Single substitutions in a nanobody directed against a bacterial peptidase

The target is a bacterial peptidase, or possibly one domain of it, and the site is a mostly helical surface that mixes acidic and nonpolar side chains. All structures and binding effects described here are inferred by computation, not measured.

Target sequence: MIKTFKHKGLEKLFELDDRSGIQPKHAEKLLDILDRLHASSQVEDMRYPGSRLHQLKGDRKNEWSVKVSGNWRVTFQFEDGNAYVVDYEDYH

Starting nanobody (VHH) sequence: QLQLVESGGGLVQAGGSMRLSCAASGTGRMRIVGWHRQAPGKQRELVAKILFTSTDYDDSVKGRFTISRDNTKNTVYLQMNSLKVEDTAVYYCAAKPGPGVPNYYWGQGTQVTVSS

Residues are numbered sequentially along each chain, not by an antibody scheme. In the binder's CDR1, R29 forms salt bridges with target E28 and D32, and R31 forms one with target D35. In CDR2, L51, F52 and S54 lie along the target helix bearing D35, R36, H38 and A39. In CDR3, P97, P99, G100 and V101 meet the target stretch from F14 to D17. Each trial makes one substitution in the current lead, which is initially the starting nanobody.

G98→H is of interest because it is predicted to impair binding. Binder G98, in CDR3, only grazes target F14 and E15, and the histidine variant cannot be placed reliably on the target. An imidazole ring may crowd the loop, or the loop may need backbone angles that glycine adopts most easily. G98 stays.

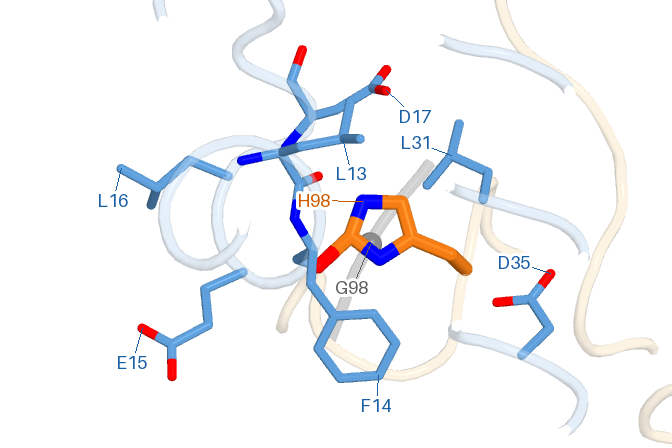
G98→H near target F14, E15, L16 and D17, with the old side chain in gray, the new one in orange and target residues in blue. In every panel, a dashed line is a polar contact in that particular model; the description keeps to bonds found in a majority of the models.

Following P99→K, the binder is predicted to bind far more weakly. The CDR3 proline rests against target F14 and E15, whereas lysine yields no dependable model of the complex. Lysine could in principle pair with E15, but losing a rigid ring beside the target phenylalanine probably costs more. The current lead is unchanged.

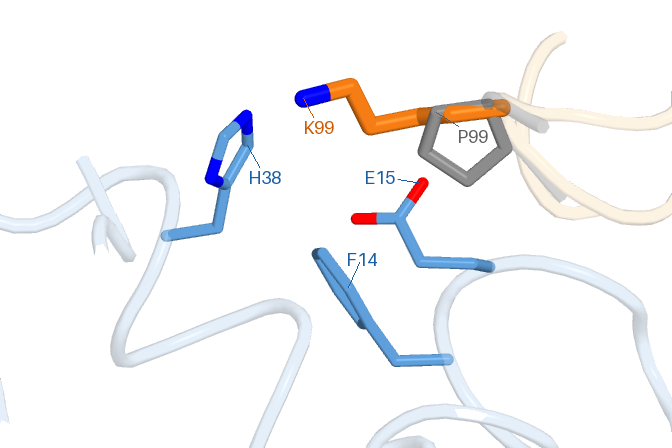
P99→K with target F14, E15 and H38.

K96→S is likely to benefit binding, according to the predictions. Neither residue at this CDR3 position keeps a stable contact with the target, so contacts do not explain the gain. An indirect effect on the shape of the loop is possible. The S96 variant becomes the current lead.

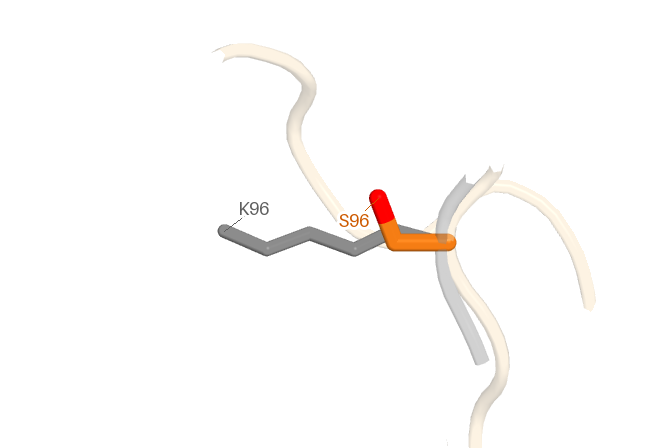
K96→S, with no target residue close enough to be drawn.

Once G100→D is introduced, the nanobody is modelled as a much weaker binder. The backbone of G100, in CDR3, hydrogen-bonds to the backbone of target E15, and with aspartate the binding arrangement becomes uncertain. Such a close approach plausibly leaves little room for a side chain, particularly an acidic one beside a glutamate. G100 is retained.

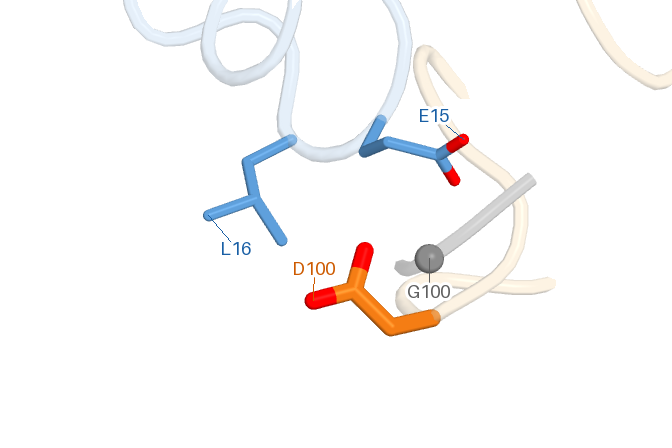
G100→D beside target E15 and L16.

Predicted affinity after D56→S is about the same. This CDR2 position makes no lasting contact with the target as either aspartate or serine, which is consistent with its charge mattering little to the interface. The substitution is not carried forward.

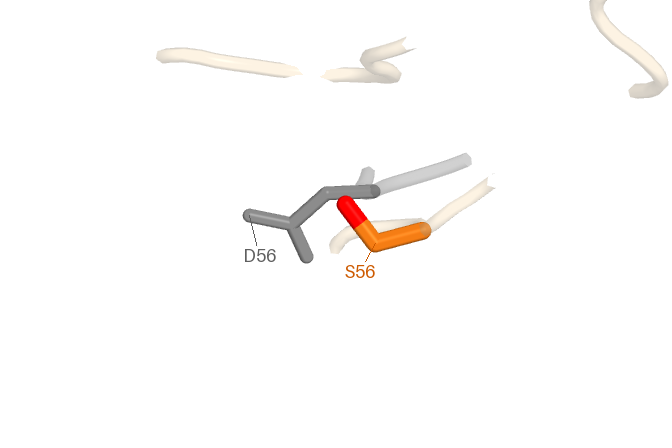
D56→S, with no target residue within drawing range.

S54→M merits attention because it improves predicted binding. The short CDR2 serine only brushes target A39, while methionine packs against both H38 and A39. A larger nonpolar side chain can cover the alanine methyl group and reach the neighboring histidine, which probably accounts for the gain. M54 joins S96 in the current lead.

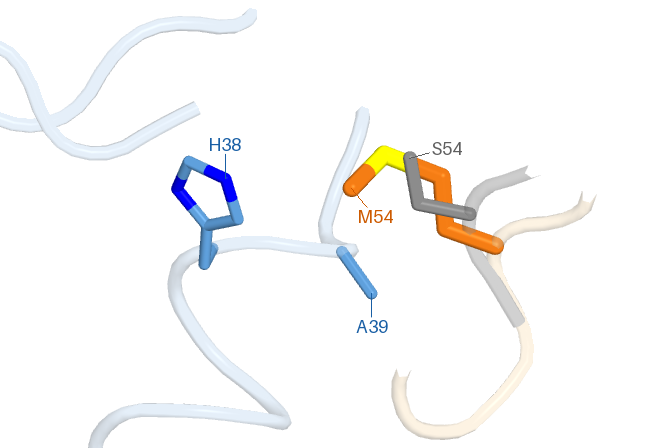
S54→M with target H38 and A39.

Following P99→M, the binder is expected to bind more weakly. Methionine preserves the proline's packing on target F14 and E15 and adds a main-chain hydrogen bond to E15. Elsewhere, binder P97 gains contact with target D17, while binder F52 loses contact with target D35. The local contacts do not explain the decline, but together with the lysine result it suggests that proline helps by holding CDR3 in shape. P99 stays.

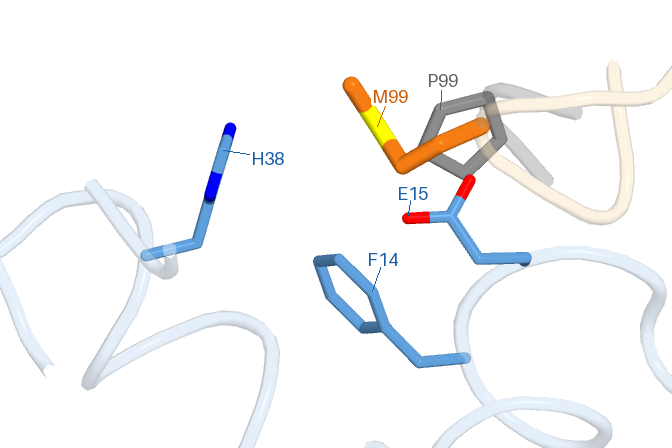
P99→M near target F14, E15 and H38.

G98→R is predicted to be strongly detrimental relative to the current lead. Glycine sits just within reach of target F14 and E15, and no credible bound arrangement emerges with arginine. The nearby target acids might seem to invite a positive charge, but bulk or lost backbone freedom appears to outweigh any attraction. The substitution is set aside.

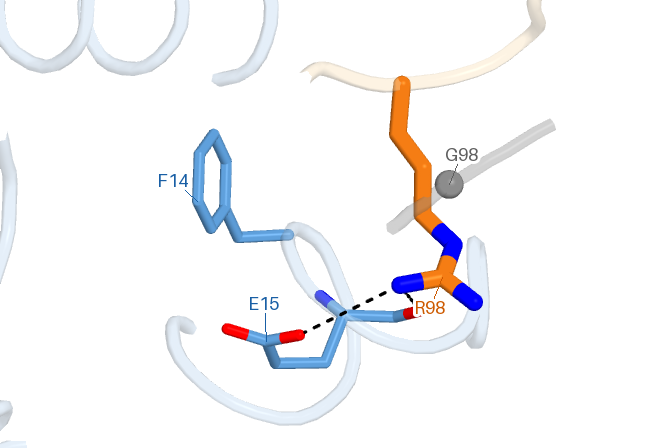
G98→R beside target F14 and E15.

With R31→K, the nanobody becomes a far weaker binder in the predictions. Binder R31 forms a salt bridge with target D35, hydrogen-bonds to the backbone of target F14, and lies against target F14 and L31. The lysine variant has no well-defined position on the target. Lysine keeps the charge, but it is shorter and lacks the flat, branched guanidinium group that probably lets arginine link these two target segments. R31 is kept.

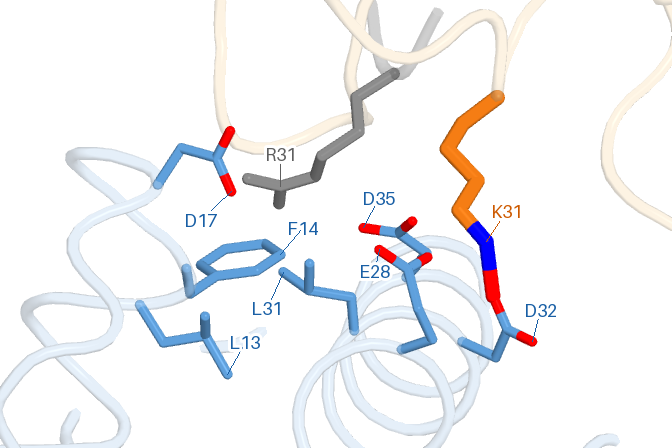
Binder R31→K among target residues including F14, L31 and D35.

Computed affinity after R31→T is greatly reduced. Threonine is uncharged and much too short to span target D35 and the F14 backbone as the CDR1 arginine does, and the complex cannot be modelled with confidence. Both replacements point to a need for arginine's reach and hydrogen-bonding geometry, and the current lead stands.

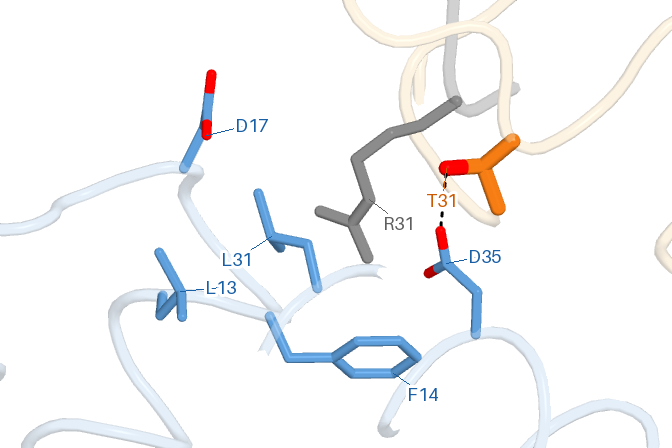
Binder R31→T with target L13, F14, D17, L31 and D35.

M54→G is of interest because it lowers predicted affinity. Removing this CDR2 side chain gives up the packing on target H38 and leaves only a glancing contact with A39, much as with the original serine. This supports the inference that covering the patch is useful, and M54 remains.

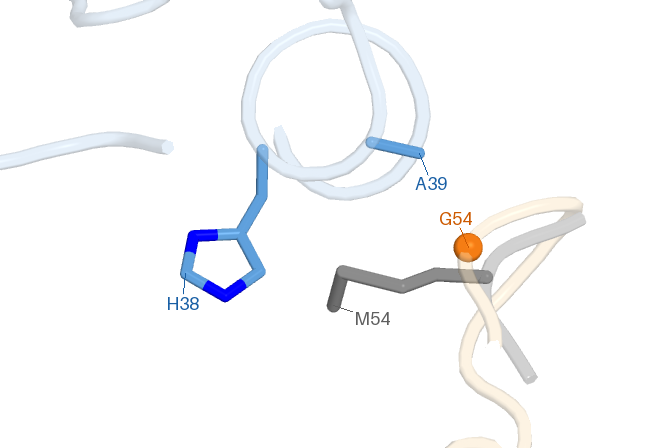
M54→G beside target H38 and A39.

Following R29→E, binding is predicted to be much weaker. In the current lead, this CDR1 arginine forms a salt bridge with target E28, hydrogen-bonds to its backbone and leans on target L31. The glutamate variant gives no trustworthy placement. Reversing the charge presumably turns attraction into repulsion along a target helix that carries E28, D32 and D35. R29 is retained.

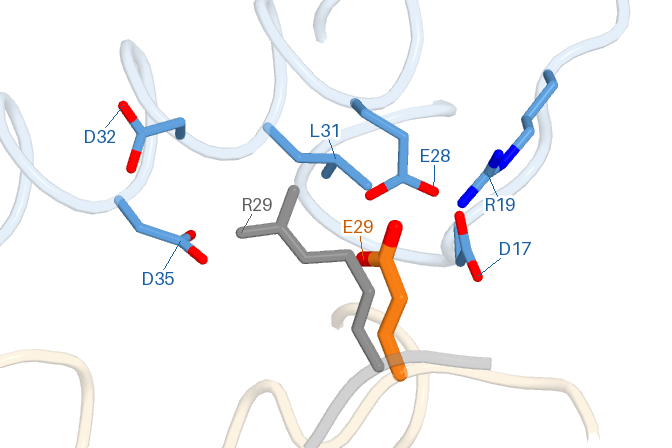
R29→E laid onto the earlier design's pose, near target E28, L31, D32 and D35.

M54→I is likely to be about neutral for modelled binding. Isoleucine contacts target H38 and A39, as methionine does. The position therefore seems to call for nonpolar bulk more than for sulfur or an unbranched chain. The current lead keeps methionine.

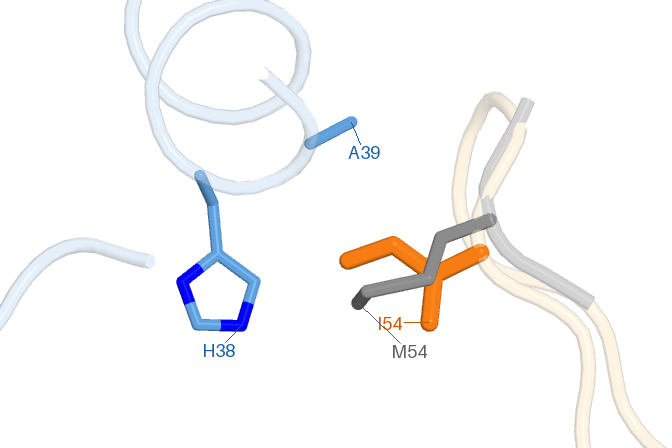
M54→I with target H38 and A39.

Once G98→K is introduced, the nanobody is expected to be a far weaker binder. In place of glycine's marginal contact with target F14 and E15, lysine lies against target L16, and binder R31 gains a hydrogen bond to the backbone of target L13. However, binder P99 loses its packing on F14 and E15, and binder F52 loses target A39. The side chain appears to fit only by displacing existing contacts, and it is not adopted.

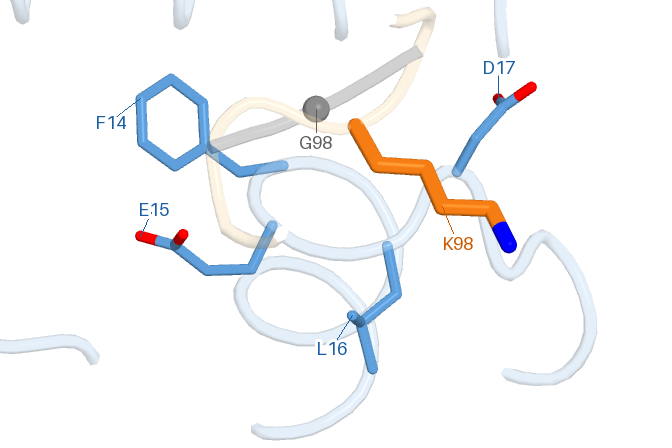
G98→K alongside target F14, E15, L16 and D17.

Predicted affinity after I32→V is improved. This CDR1 residue has no persistent target contact before or after losing a methyl group. Elsewhere, binder M54 now reaches target M1, and binder P97 settles against target D17. The smaller side chain may let the loops seat differently, although that link is an inference. V32 is carried forward with M54 and S96.

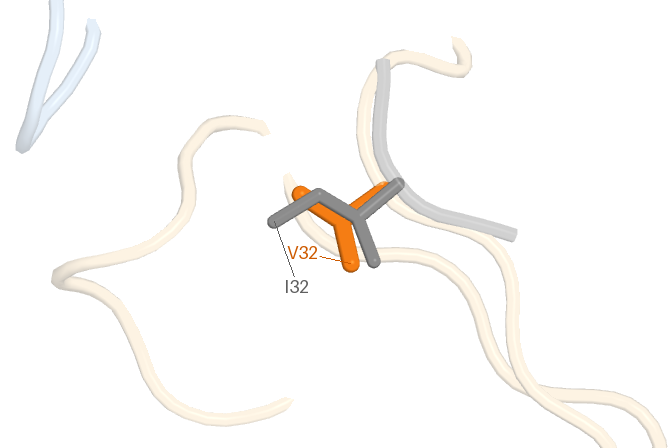
Binder I32→V, with no target residue near enough to be shown.

G98→N merits attention because it sharply impairs predicted binding. The light contact of glycine with target F14 and E15 gives way to a complex whose geometry is uncertain. Asparagine can often stand in for glycine in turns, so the result hints that space is limiting at this point in CDR3. The current lead is unchanged.

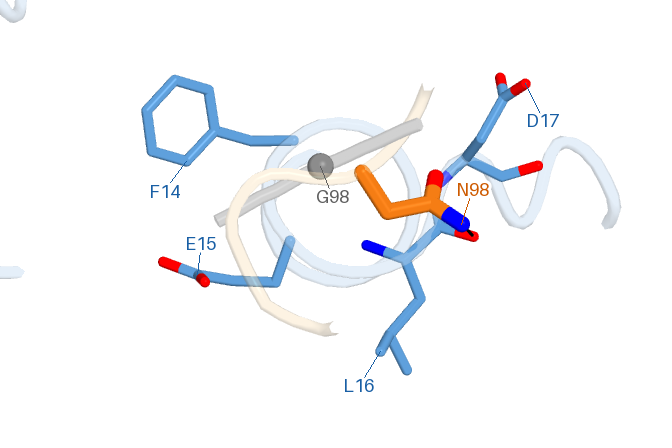
G98→N near target F14, E15, L16 and D17.

Following G98→L, the binder is computed to bind far more weakly. Where glycine skims target F14 and E15, leucine packs against L16 and D17, and binder L51 picks up target H38. Binder G100, however, loses its main-chain hydrogen bond with E15, while binder P97 and M54 part from target D17 and M1, respectively. As with lysine, new contacts at position 98 seem to come at the expense of the surrounding loop's fit. Glycine is kept.

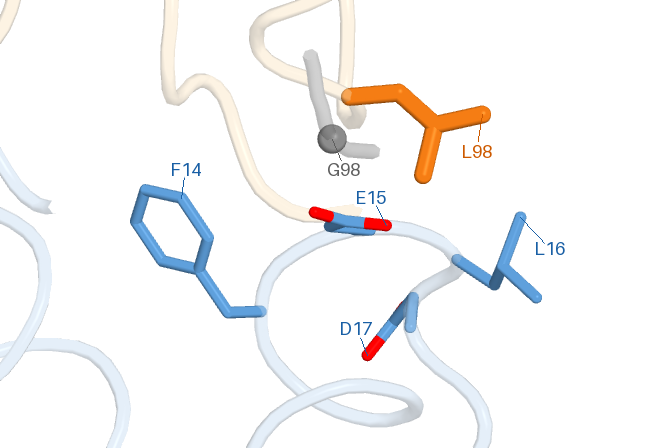
G98→L with target F14, E15, L16 and D17.

F52→K is expected to be highly detrimental to binding. The CDR2 phenylalanine covers target D35, R36 and A39. Lysine still touches D35 and R36 and forms a salt bridge with target D32, but it loses A39 and brings its positive charge close to R36. Binder R29 meanwhile loses its own bridge to D32 and sits near the like charge of target R19. The new ion pair thus seems merely to replace an existing one, with added repulsion and less packing. F52 stays.

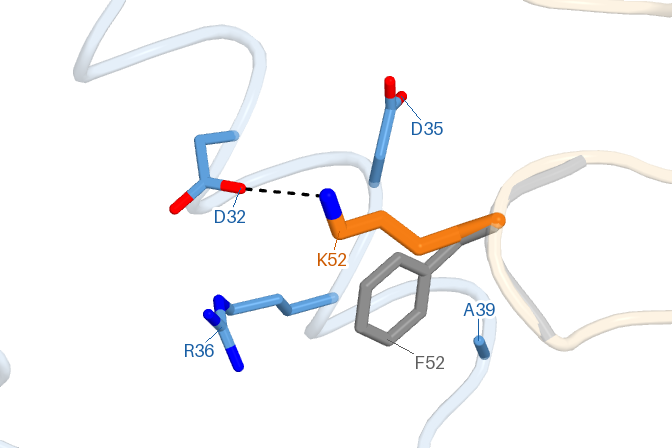
F52→K among target D32, D35, R36 and A39.

When G100→D is introduced again, now in a lead carrying V32 and M54, the nanobody is once more predicted to be a much weaker binder. The hydrogen bonds from the glycine backbone to target E15 disappear, and the aspartate lies close to that glutamate's negative charge. This supports the earlier inference that an acid here disrupts the close approach of CDR3, and G100 is retained.

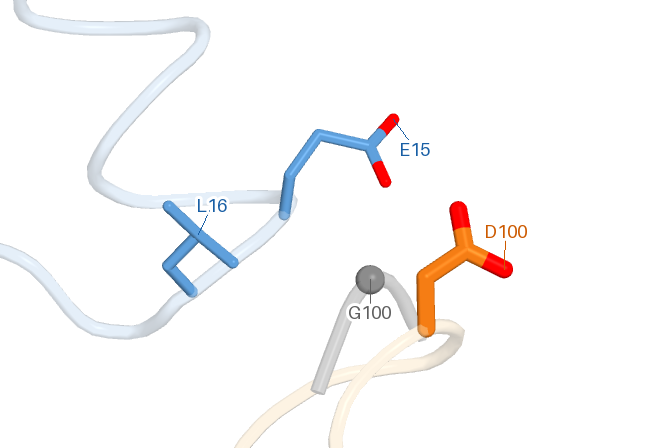
G100→D with target E15 and L16.

The best design in the series carries I32→V, S54→M and K96→S. It ranks far above the starting nanobody in predicted binding, and its interface is modelled with moderate confidence.

Final sequence: QLQLVESGGGLVQAGGSMRLSCAASGTGRMRVVGWHRQAPGKQRELVAKILFTMTDYDDSVKGRFTISRDNTKNTVYLQMNSLKVEDTAVYYCAASPGPGVPNYYWGQGTQVTVSS

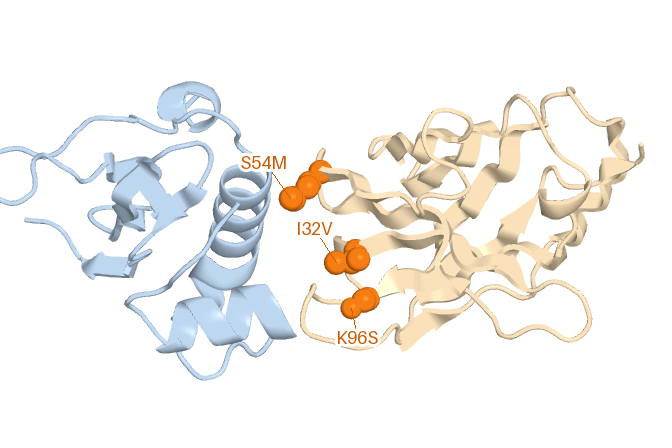
The whole final complex, with the target in pale blue, the binder in pale orange and the side chains that differ from the start as orange spheres.

The predictions favor a binder that meets the target's acidic helix with arginines in CDR1. Binder R29 pairs with target E28 and D32, and binder R31 links target D35 to the F14 backbone, a role that lysine does not fill. Farther along that helix, they favor nonpolar side chains in CDR2: phenylalanine at 52 over target D35, R36 and A39, and methionine or isoleucine at 54 over target H38 and A39. In CDR3 they favor the compact G98, P99 and G100 segment, which lays the proline against target F14 and E15 and brings the backbone within hydrogen-bonding distance of E15. Binder L51, P97 and V101 also touch the target, but their preferences are untested. Valine at 32 and serine at 96 are favored, apparently through indirect effects.

The predictions disfavor acidic residues at binder positions 29 and 100, which face target glutamates, as well as lysine at 52 beside target R36, very small residues at 54, and either tested replacement of P99. They also disfavor every side chain tried at 98, whether charged, polar or nonpolar. Positive charge appears to help only where its geometry fits, and adding it to the tip of CDR3 lowers predicted affinity despite the acidic target residues nearby.